Researcher: The target is a DUF4911 domain-containing protein from Cyanophyceae: MAFWIKLTFDRALYIIDLDRIAAFYQTSTGRVAFSLSDESITIVVNQQKDPDTYRMILNYIEQTTGHRLEE

The starting nanobody, numbered sequentially along its chain: EVQLVESGGGLVQPGGSLRLSCAASGRISSDYAMAWFRQAPGQEREFVAGIELDDGDKLYADSVRGRFTNSRDNSKNTLYLQMNSLRAEDTAVYYCAALRRSEYYIIFSRRTMDYWGQGTLVTVSS

Computed backbone of the complex, before any changes:
Amino acid sequence: MAFWIKLTFDRALYIIDLDRIAAFYQTSTGRVAFSLSDESITIVVNQQKDPDTYRMILNYIEQTTGHRLEE
Amino acid sequence: EVQLVESGGGLVQPGGSLRLSCAASGRISSDYAMAWFRQAPGQEREFVAGIELDDGDKLYADSVRGRFTNSRDNSKNTLYLQMNSLRAEDTAVYYCAALRRSEYYIIFSRRTMDYWGQGTLVTVSS
């Protein structure tokens, strides 16, 4: 089952299937990042600026892997 | 208003090292992110490494993690890419890029970056 998120950036709408992401990268400074299209696009979500999307991604990772990442 | 000039490209043997520089002119503030991209013949321009200027947080593509190091000299407004353990697949034109961050996300892509340098060629060949 696909898990889709919606991001609006630079007046464009991105609809992203998290089930298609090969890897998520979390930093100690409150960022999570992932890449699309064989690294042609890399998206970084900042917890301070978009806590809702950040939490959605962390919840997705926990639901699919069993690992609860630090917020 | 922001100009980026890359330097340091060249020919290097496999296993070798090379350091790229990106000199930024104009007003680059903590509201920006900077990145290195590369483009091999017949390929899409791809993200290599990024740095957020507010706290210096760094991000690397999986293909270069552990081999490339992104860094910034705050006093010179210069971004560096140290490339170690180079491989033939690293052959590409390397571009420096900058993006004024949106409030919510950073998307590093060819279409979203606000400023680009002209590129510097790196060839890894025996």
């Amino acid at each position: 089952m696909a898990f889709w998120i919606k991001l609006t950036f630079d007046r464009a709408l991105y609809i992203i299937d998290l089930d298609r992401i090969a890897a998520f990268y979390q930093t100690s400074t409150g960022r999570v990042a992932f890449s699309l299209s064989d690294e042609s696009i890399t998206i970084v979500v900042n917890q301070q600026k978009d806590p809702d999307t950040y939490r959605m991604i962390l919840n997705y990772i926990e639901q699919t892997t069993g690992h609860r990442l630090e917020e | 208003e922001v100009q980026l000039v890359e330097s340091g490209g060249g020919l290097v043997q496999p296993g070798g090292s090379l350091r790229l520089s990106c000199a930024a002119s104009g007003r680059i503030s903590s509201d920006y992110a900077m990145a290195w991209f590369r483009q091999a013949p017949g390929q899409e321009r791809e993200f290599v490494a990024g740095i957020e200027l507010d706290d210096g947080d760094k991000l690397y593509a999986d293909s270069v993690r552990g081999r490339f190091t992104n860094s910034r000299d705050n006093s010179k407004n210069t971004l560096y890419l140290q490339m170690n353990s180079l491989r033939a697949e690293d052959t590409a034109v390397y571009y420096c890029a900058a993006l004024r961050r949106s409030e919510y996300y950073i998307i590093f892509s060819r279409r979203t970056m606000d400023y680009w340098g002209q590129g510097t060629l790196v060839t890894v060949s025996s």

Where do they meet?

Modeller: Binder CDR3 pairs backbones with the target strand at T42 and V44, and rests against target F9, Y14 and I43. Acidic CDR2 residues surround target R31. All structures and binding changes here are computed, not measured.

Researcher: I'm planning Y to F at position 104, Y to E at 105 and F to K at 108. What happens to binding?

Modeller: Binder Y104 touches target D50, Y105 covers L7, T8, F9 and V45, and F108 lies on T42 and V44. Predicted binding decreases, and no reliable pose emerges. Charges may suit these largely nonpolar patches poorly.

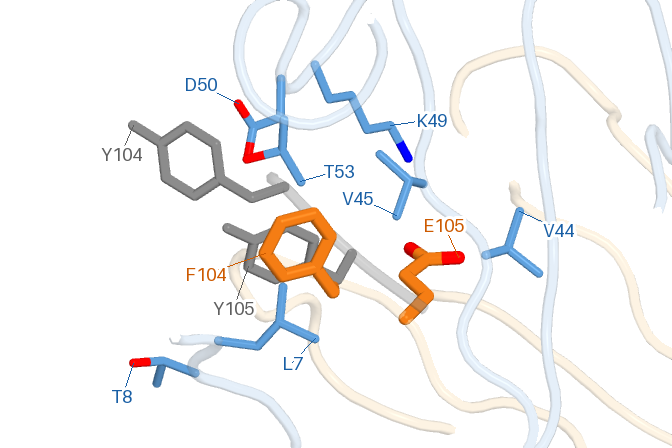
Y to E at 105 and Y to F at 104 near target L7, V45 and D50, with old side chains gray, new ones orange and target residues blue. Throughout, dashed lines are the polar contacts of just the one model drawn; the discussion ignores those that don't recur across predictions.

Researcher: Is the interaction likely to be reinforced by D to S at position 57, E to D at 103 and T to D at 112?

Modeller: Binder D57 hydrogen-bonds to target T27 and T29 and salt-bridges R31. E103 has no stable partner, and T112 touches target F9. No, likely undermined, with the placement uncertain. Losing the salt bridge could contribute.

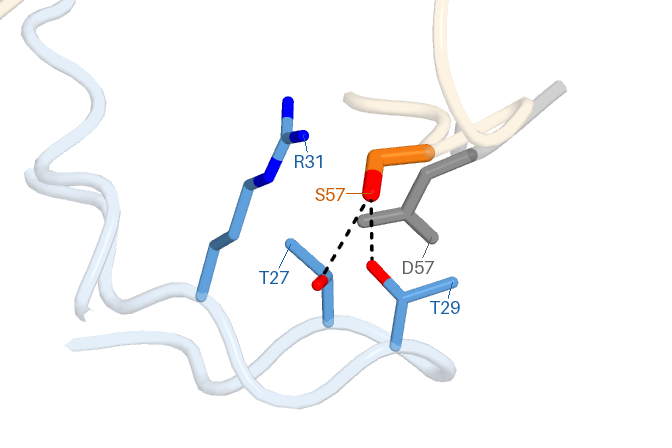
D to S at 57, with target T27, T29 and R31.

Researcher: Tell me plainly whether D to A at position 57, F to E at 108 and S to H at 109 help or harm.

Modeller: Binder D57 engages target R31, F108 covers V44, and S109 meets I41. They are predicted to harm, leaving no dependable pose. Glutamate may be a poor neighbour for V44.

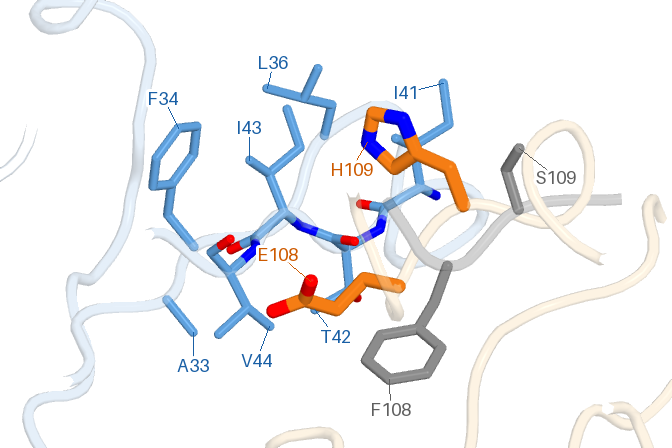
F to E at 108 and S to H at 109, overlaid on the earlier pose near target I41, T42 and V44.

Researcher: I'm deciding whether to order Y to G at position 104. Does it bind better or worse than the parent sequence?

Modeller: Binder Y104 leans on target D50. Better; predicted binding improves. G104 forms a backbone hydrogen bond with target N46, perhaps because glycine lets the loop settle closer. This becomes the parent sequence.

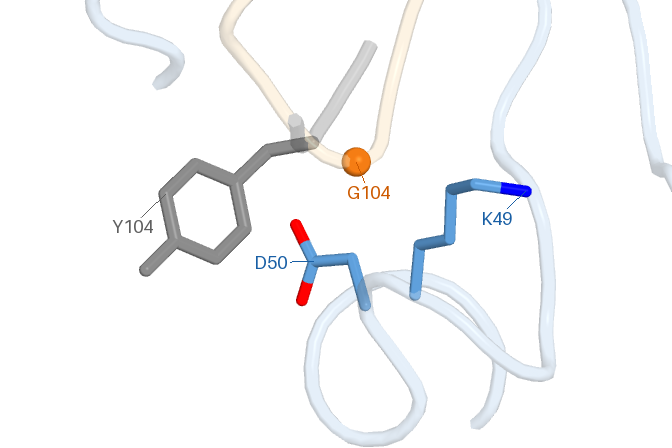
Y to G at 104, with target K49 and D50.

Researcher: Categorise L to M at position 99, R to N at 101 and G to Y at 104.

Modeller: Binder L99 touches target F9, R101 sits against the similarly charged K49, and G104 bonds to N46. Strongly affinity-reducing, by prediction, with no trustworthy pose. Undoing the glycine probably contributes.

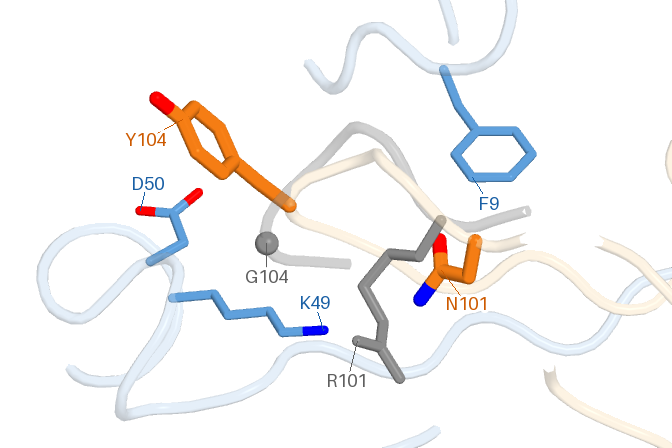
G to Y at 104 and R to N at 101, with target F9, K49 and D50.

Researcher: Do Y to P at position 105, I to V at 107 and F to I at 108 leave binding intact?

Modeller: Binder Y105 covers the target's F9 patch and bonds to T8's backbone, I107 contacts F9, Y14 and I43, and F108 covers T42 and V44. No, they impair predicted binding. P105 retains only target L7 and V45, V107 loses I43, and I108 keeps just the backbone bond to T42. Smaller side chains seem to cover too little.

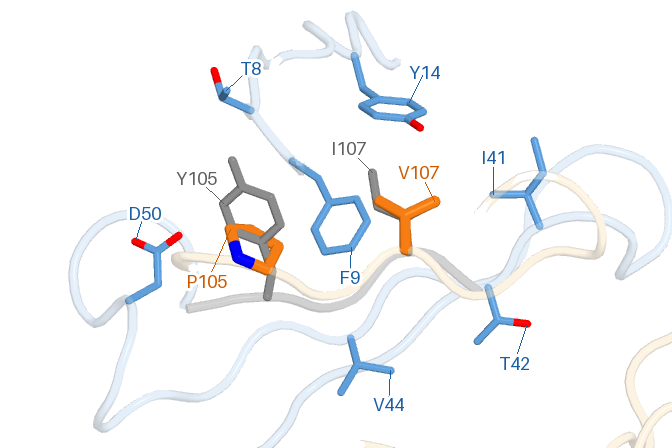
Y to P at 105 and I to V at 107, with target T8, F9 and Y14.

Researcher: What happens with D to S at position 57, E to D at 103 and G to Y at 104?

Modeller: Binder D57 engages target T29 and R31, E103 grazes T8 and F9, and G104 bonds to N46. Predicted binding drops sharply, without a credible pose. This repeats two edits from an unfavourable design and removes the helpful glycine.

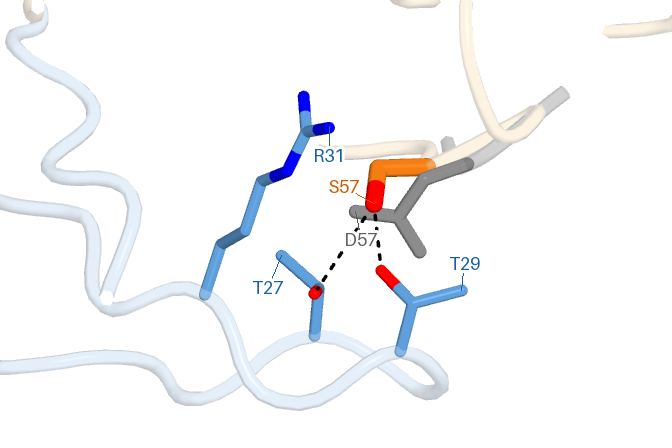
D to S at 57, beside target T27, T29 and R31.

Researcher: Are R to L at position 101, Y to W at 105 and F to I at 108 likely to reinforce the interaction?

Modeller: Binder R101 meets target K49, Y105 the F9 patch, and F108 T42 and V44. No, likely badly undermined. Tryptophan might crowd the strands, but no firm pose is available to show it.

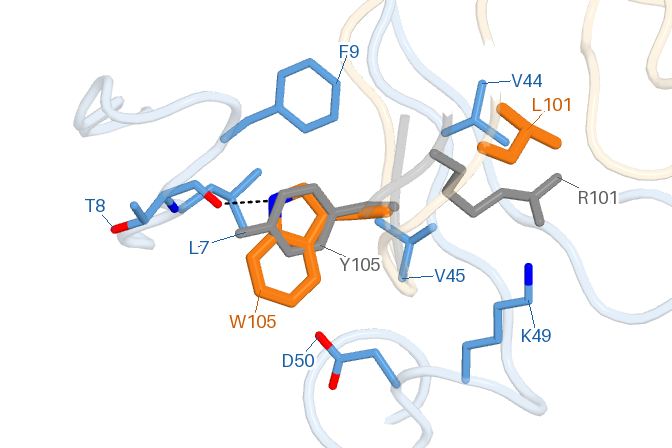
Y to W at 105 and R to L at 101, with target F9, V45 and K49.

Researcher: Does T to E at position 112 help or harm?

Modeller: Binder T112 rests on target F9. It harms, in the prediction. E112 keeps F9 and hydrogen-bonds to Y14, but the binder's framework loses contacts with target E39, which may outweigh that gain.

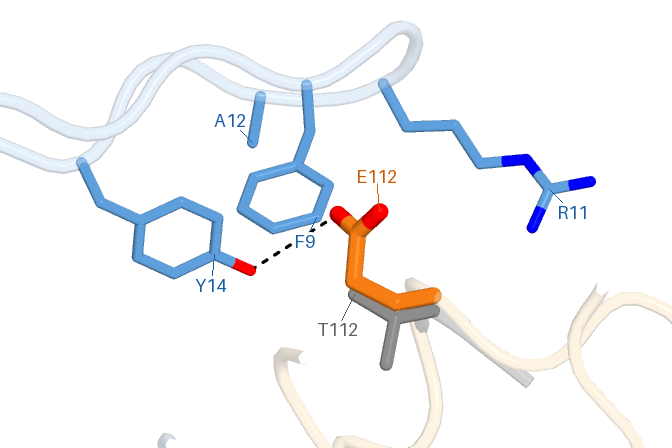
T to E at 112, with target F9, R11 and Y14.

Researcher: Is R to S at position 101 better or worse?

Modeller: Binder R101 presses against target K49. Neither; predicted binding is about the same. S101 has no lasting contact, so lost packing may offset relieved repulsion. The parent sequence stays.

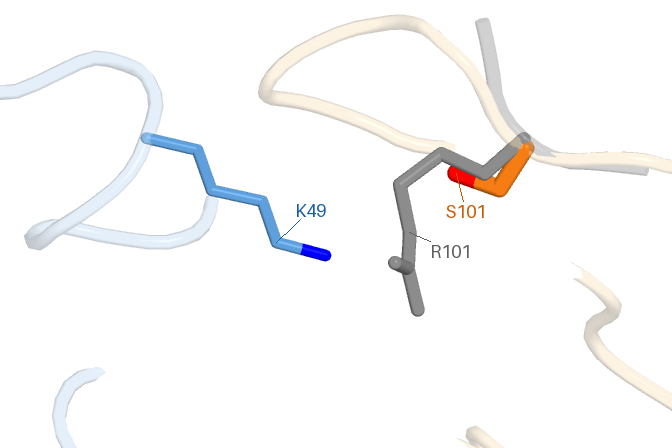
R to S at 101, with target K49.

Researcher: Categorise Y to I at position 105, I to L at 106 and R to S at 110.

Modeller: Binder Y105 covers the target's F9 patch, I106 pairs backbones with V44, and R110 brushes S40. Affinity-neutral, as modelled, so none is kept. I105 still reaches target L7, F9 and V45, and L106 preserves the pairing, suggesting that position 105 needs no ring.

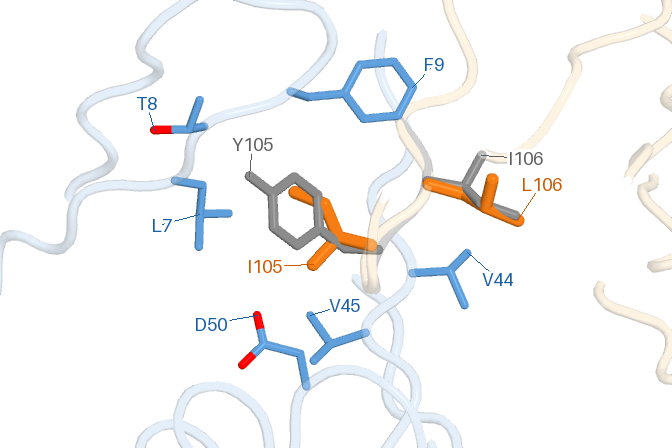
Y to I at 105 and I to L at 106, with target F9, V44 and V45.

Researcher: Do Y to F at position 105, I to W at 106 and I to Y at 107 leave binding intact?

Modeller: Binder Y105 bonds to target T8, I106 pairs with V44, and I107 nestles against F9, Y14 and I43. No, predicted binding suffers greatly, and the pose is unresolved. Added bulk may obstruct strand pairing.

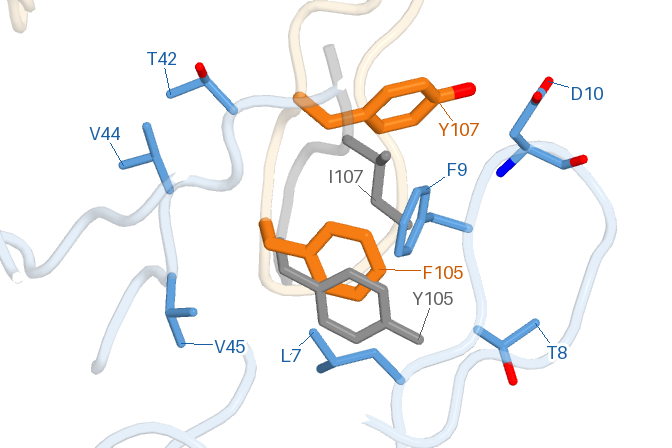
Y to F at 105 and I to Y at 107, with target T8, F9 and V44.

Researcher: I'm planning G to H at position 56, Y to N at 105 and T to M at 112. What happens?

Modeller: Binder G56 has no regular partner, while Y105 and T112 both touch target F9. Predicted binding decreases. H56 finds no partner either, N105 hydrogen-bonds to target D50 and N46's backbone, and M112 shifts to R11. Binder D54 loses a salt bridge to target K49, but the contacts don't clearly explain the decline.

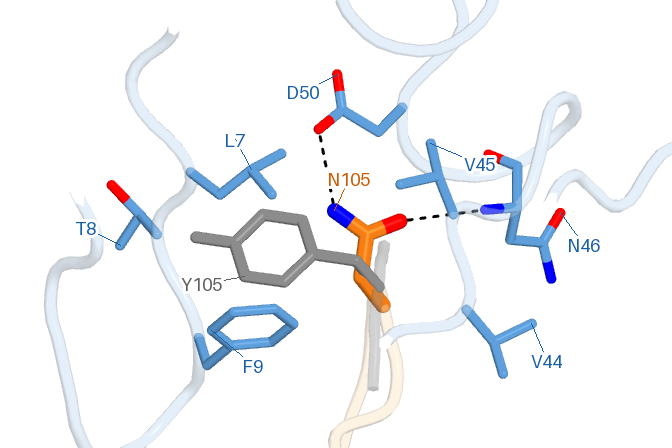
Y to N at 105, with target F9, N46 and D50.

Researcher: Is reinforcement likely from D to L at position 57, Y to N at 105 and T to E at 112?

Modeller: Binder D57 engages target T29 and R31, while Y105 and T112 touch F9. Yes, likely reinforced, and all three carry forward. L57 lies against target T27, R31 and V44, N105 bonds to N46 and D50, and E112 to the backbone of R11 and A12. Leucine's packing may compensate for the lost salt bridge. Since E112 alone was unfavourable and N105 appeared in a poorer design, the benefit seems to depend on context.

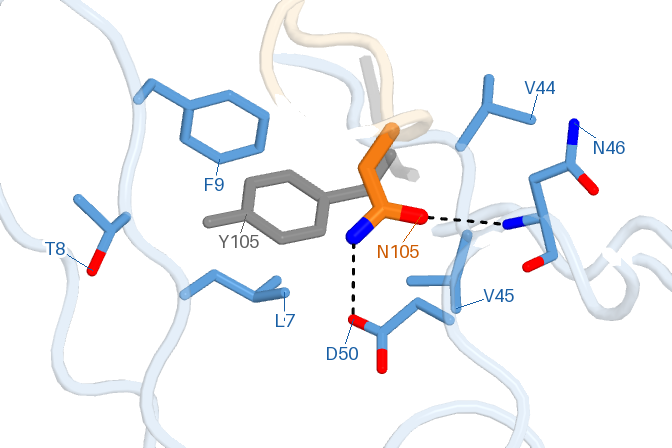
Y to N at 105, with target V45, N46 and D50.

Researcher: Do N to I at position 105, R to K at 110 and R to Y at 111 help or harm?

Modeller: Binder N105 bonds to target N46 and D50, R110 is unengaged, and R111 skims R11. They harm predicted binding greatly. K110 and Y111 add little, while I105 loses the hydrogen bonds and target F9. Isoleucine was tolerated earlier, so this parent sequence may rely more on those bonds.

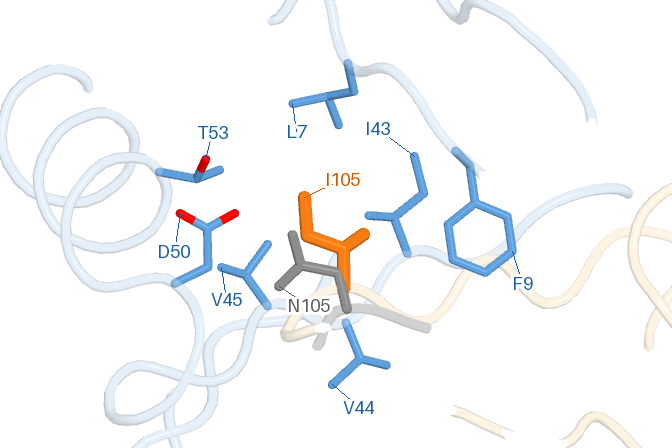
N to I at 105, with target F9, V45 and D50.

Researcher: Are D to N at position 55, R to S at 101 and R to H at 111 better or worse?

Modeller: Binder D55 bonds to target T29 and salt-bridges R31, R101 lies near that same arginine, and R111 skims R11. Better; predicted binding improves, and all three stay. N55 keeps T29, S101 and H111 make little contact, and binder S102 gains target T8 and F9. Less positive charge near the target's arginines may help, though no edit is isolated here.

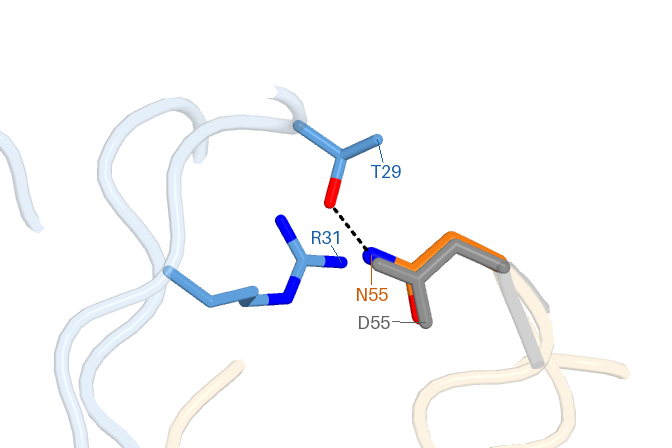
D to N at 55, with target T29 and R31.

Researcher: Which design is best overall?

Modeller: This last one, predicted to bind far better than the start, with a confidently modelled interface: EVQLVESGGGLVQPGGSLRLSCAASGRISSDYAMAWFRQAPGQEREFVAGIELDNGLKLYADSVRGRFTNSRDNSKNTLYLQMNSLRAEDTAVYYCAALRSSEGNIIFSRHEMDYWGQGTLVTVSS

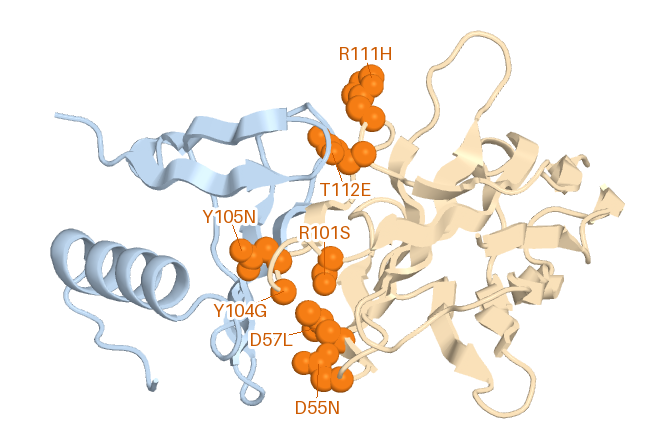
The final complex, target pale blue and binder pale orange, with changed side chains as orange spheres.

Researcher: What does this target want from a binder?

Modeller: The predictions favor a CDR3 whose I106 and F108 pair backbones with target V44 and T42, with aliphatic I107 against F9, Y14, I41 and I43. They favor glycine at binder 104 and, in combination, N105 bonding to target N46 and D50, E112 reaching R11 and Y14, and L57 covering V44. Binder E52 and D54 supply acids for target R31, and polar N55 meets T29.

Avoid tyrosine at 104. On the weaker evidence of combined edits, also avoid larger rings at 105 to 107, charges at 108, and serine or alanine at 57.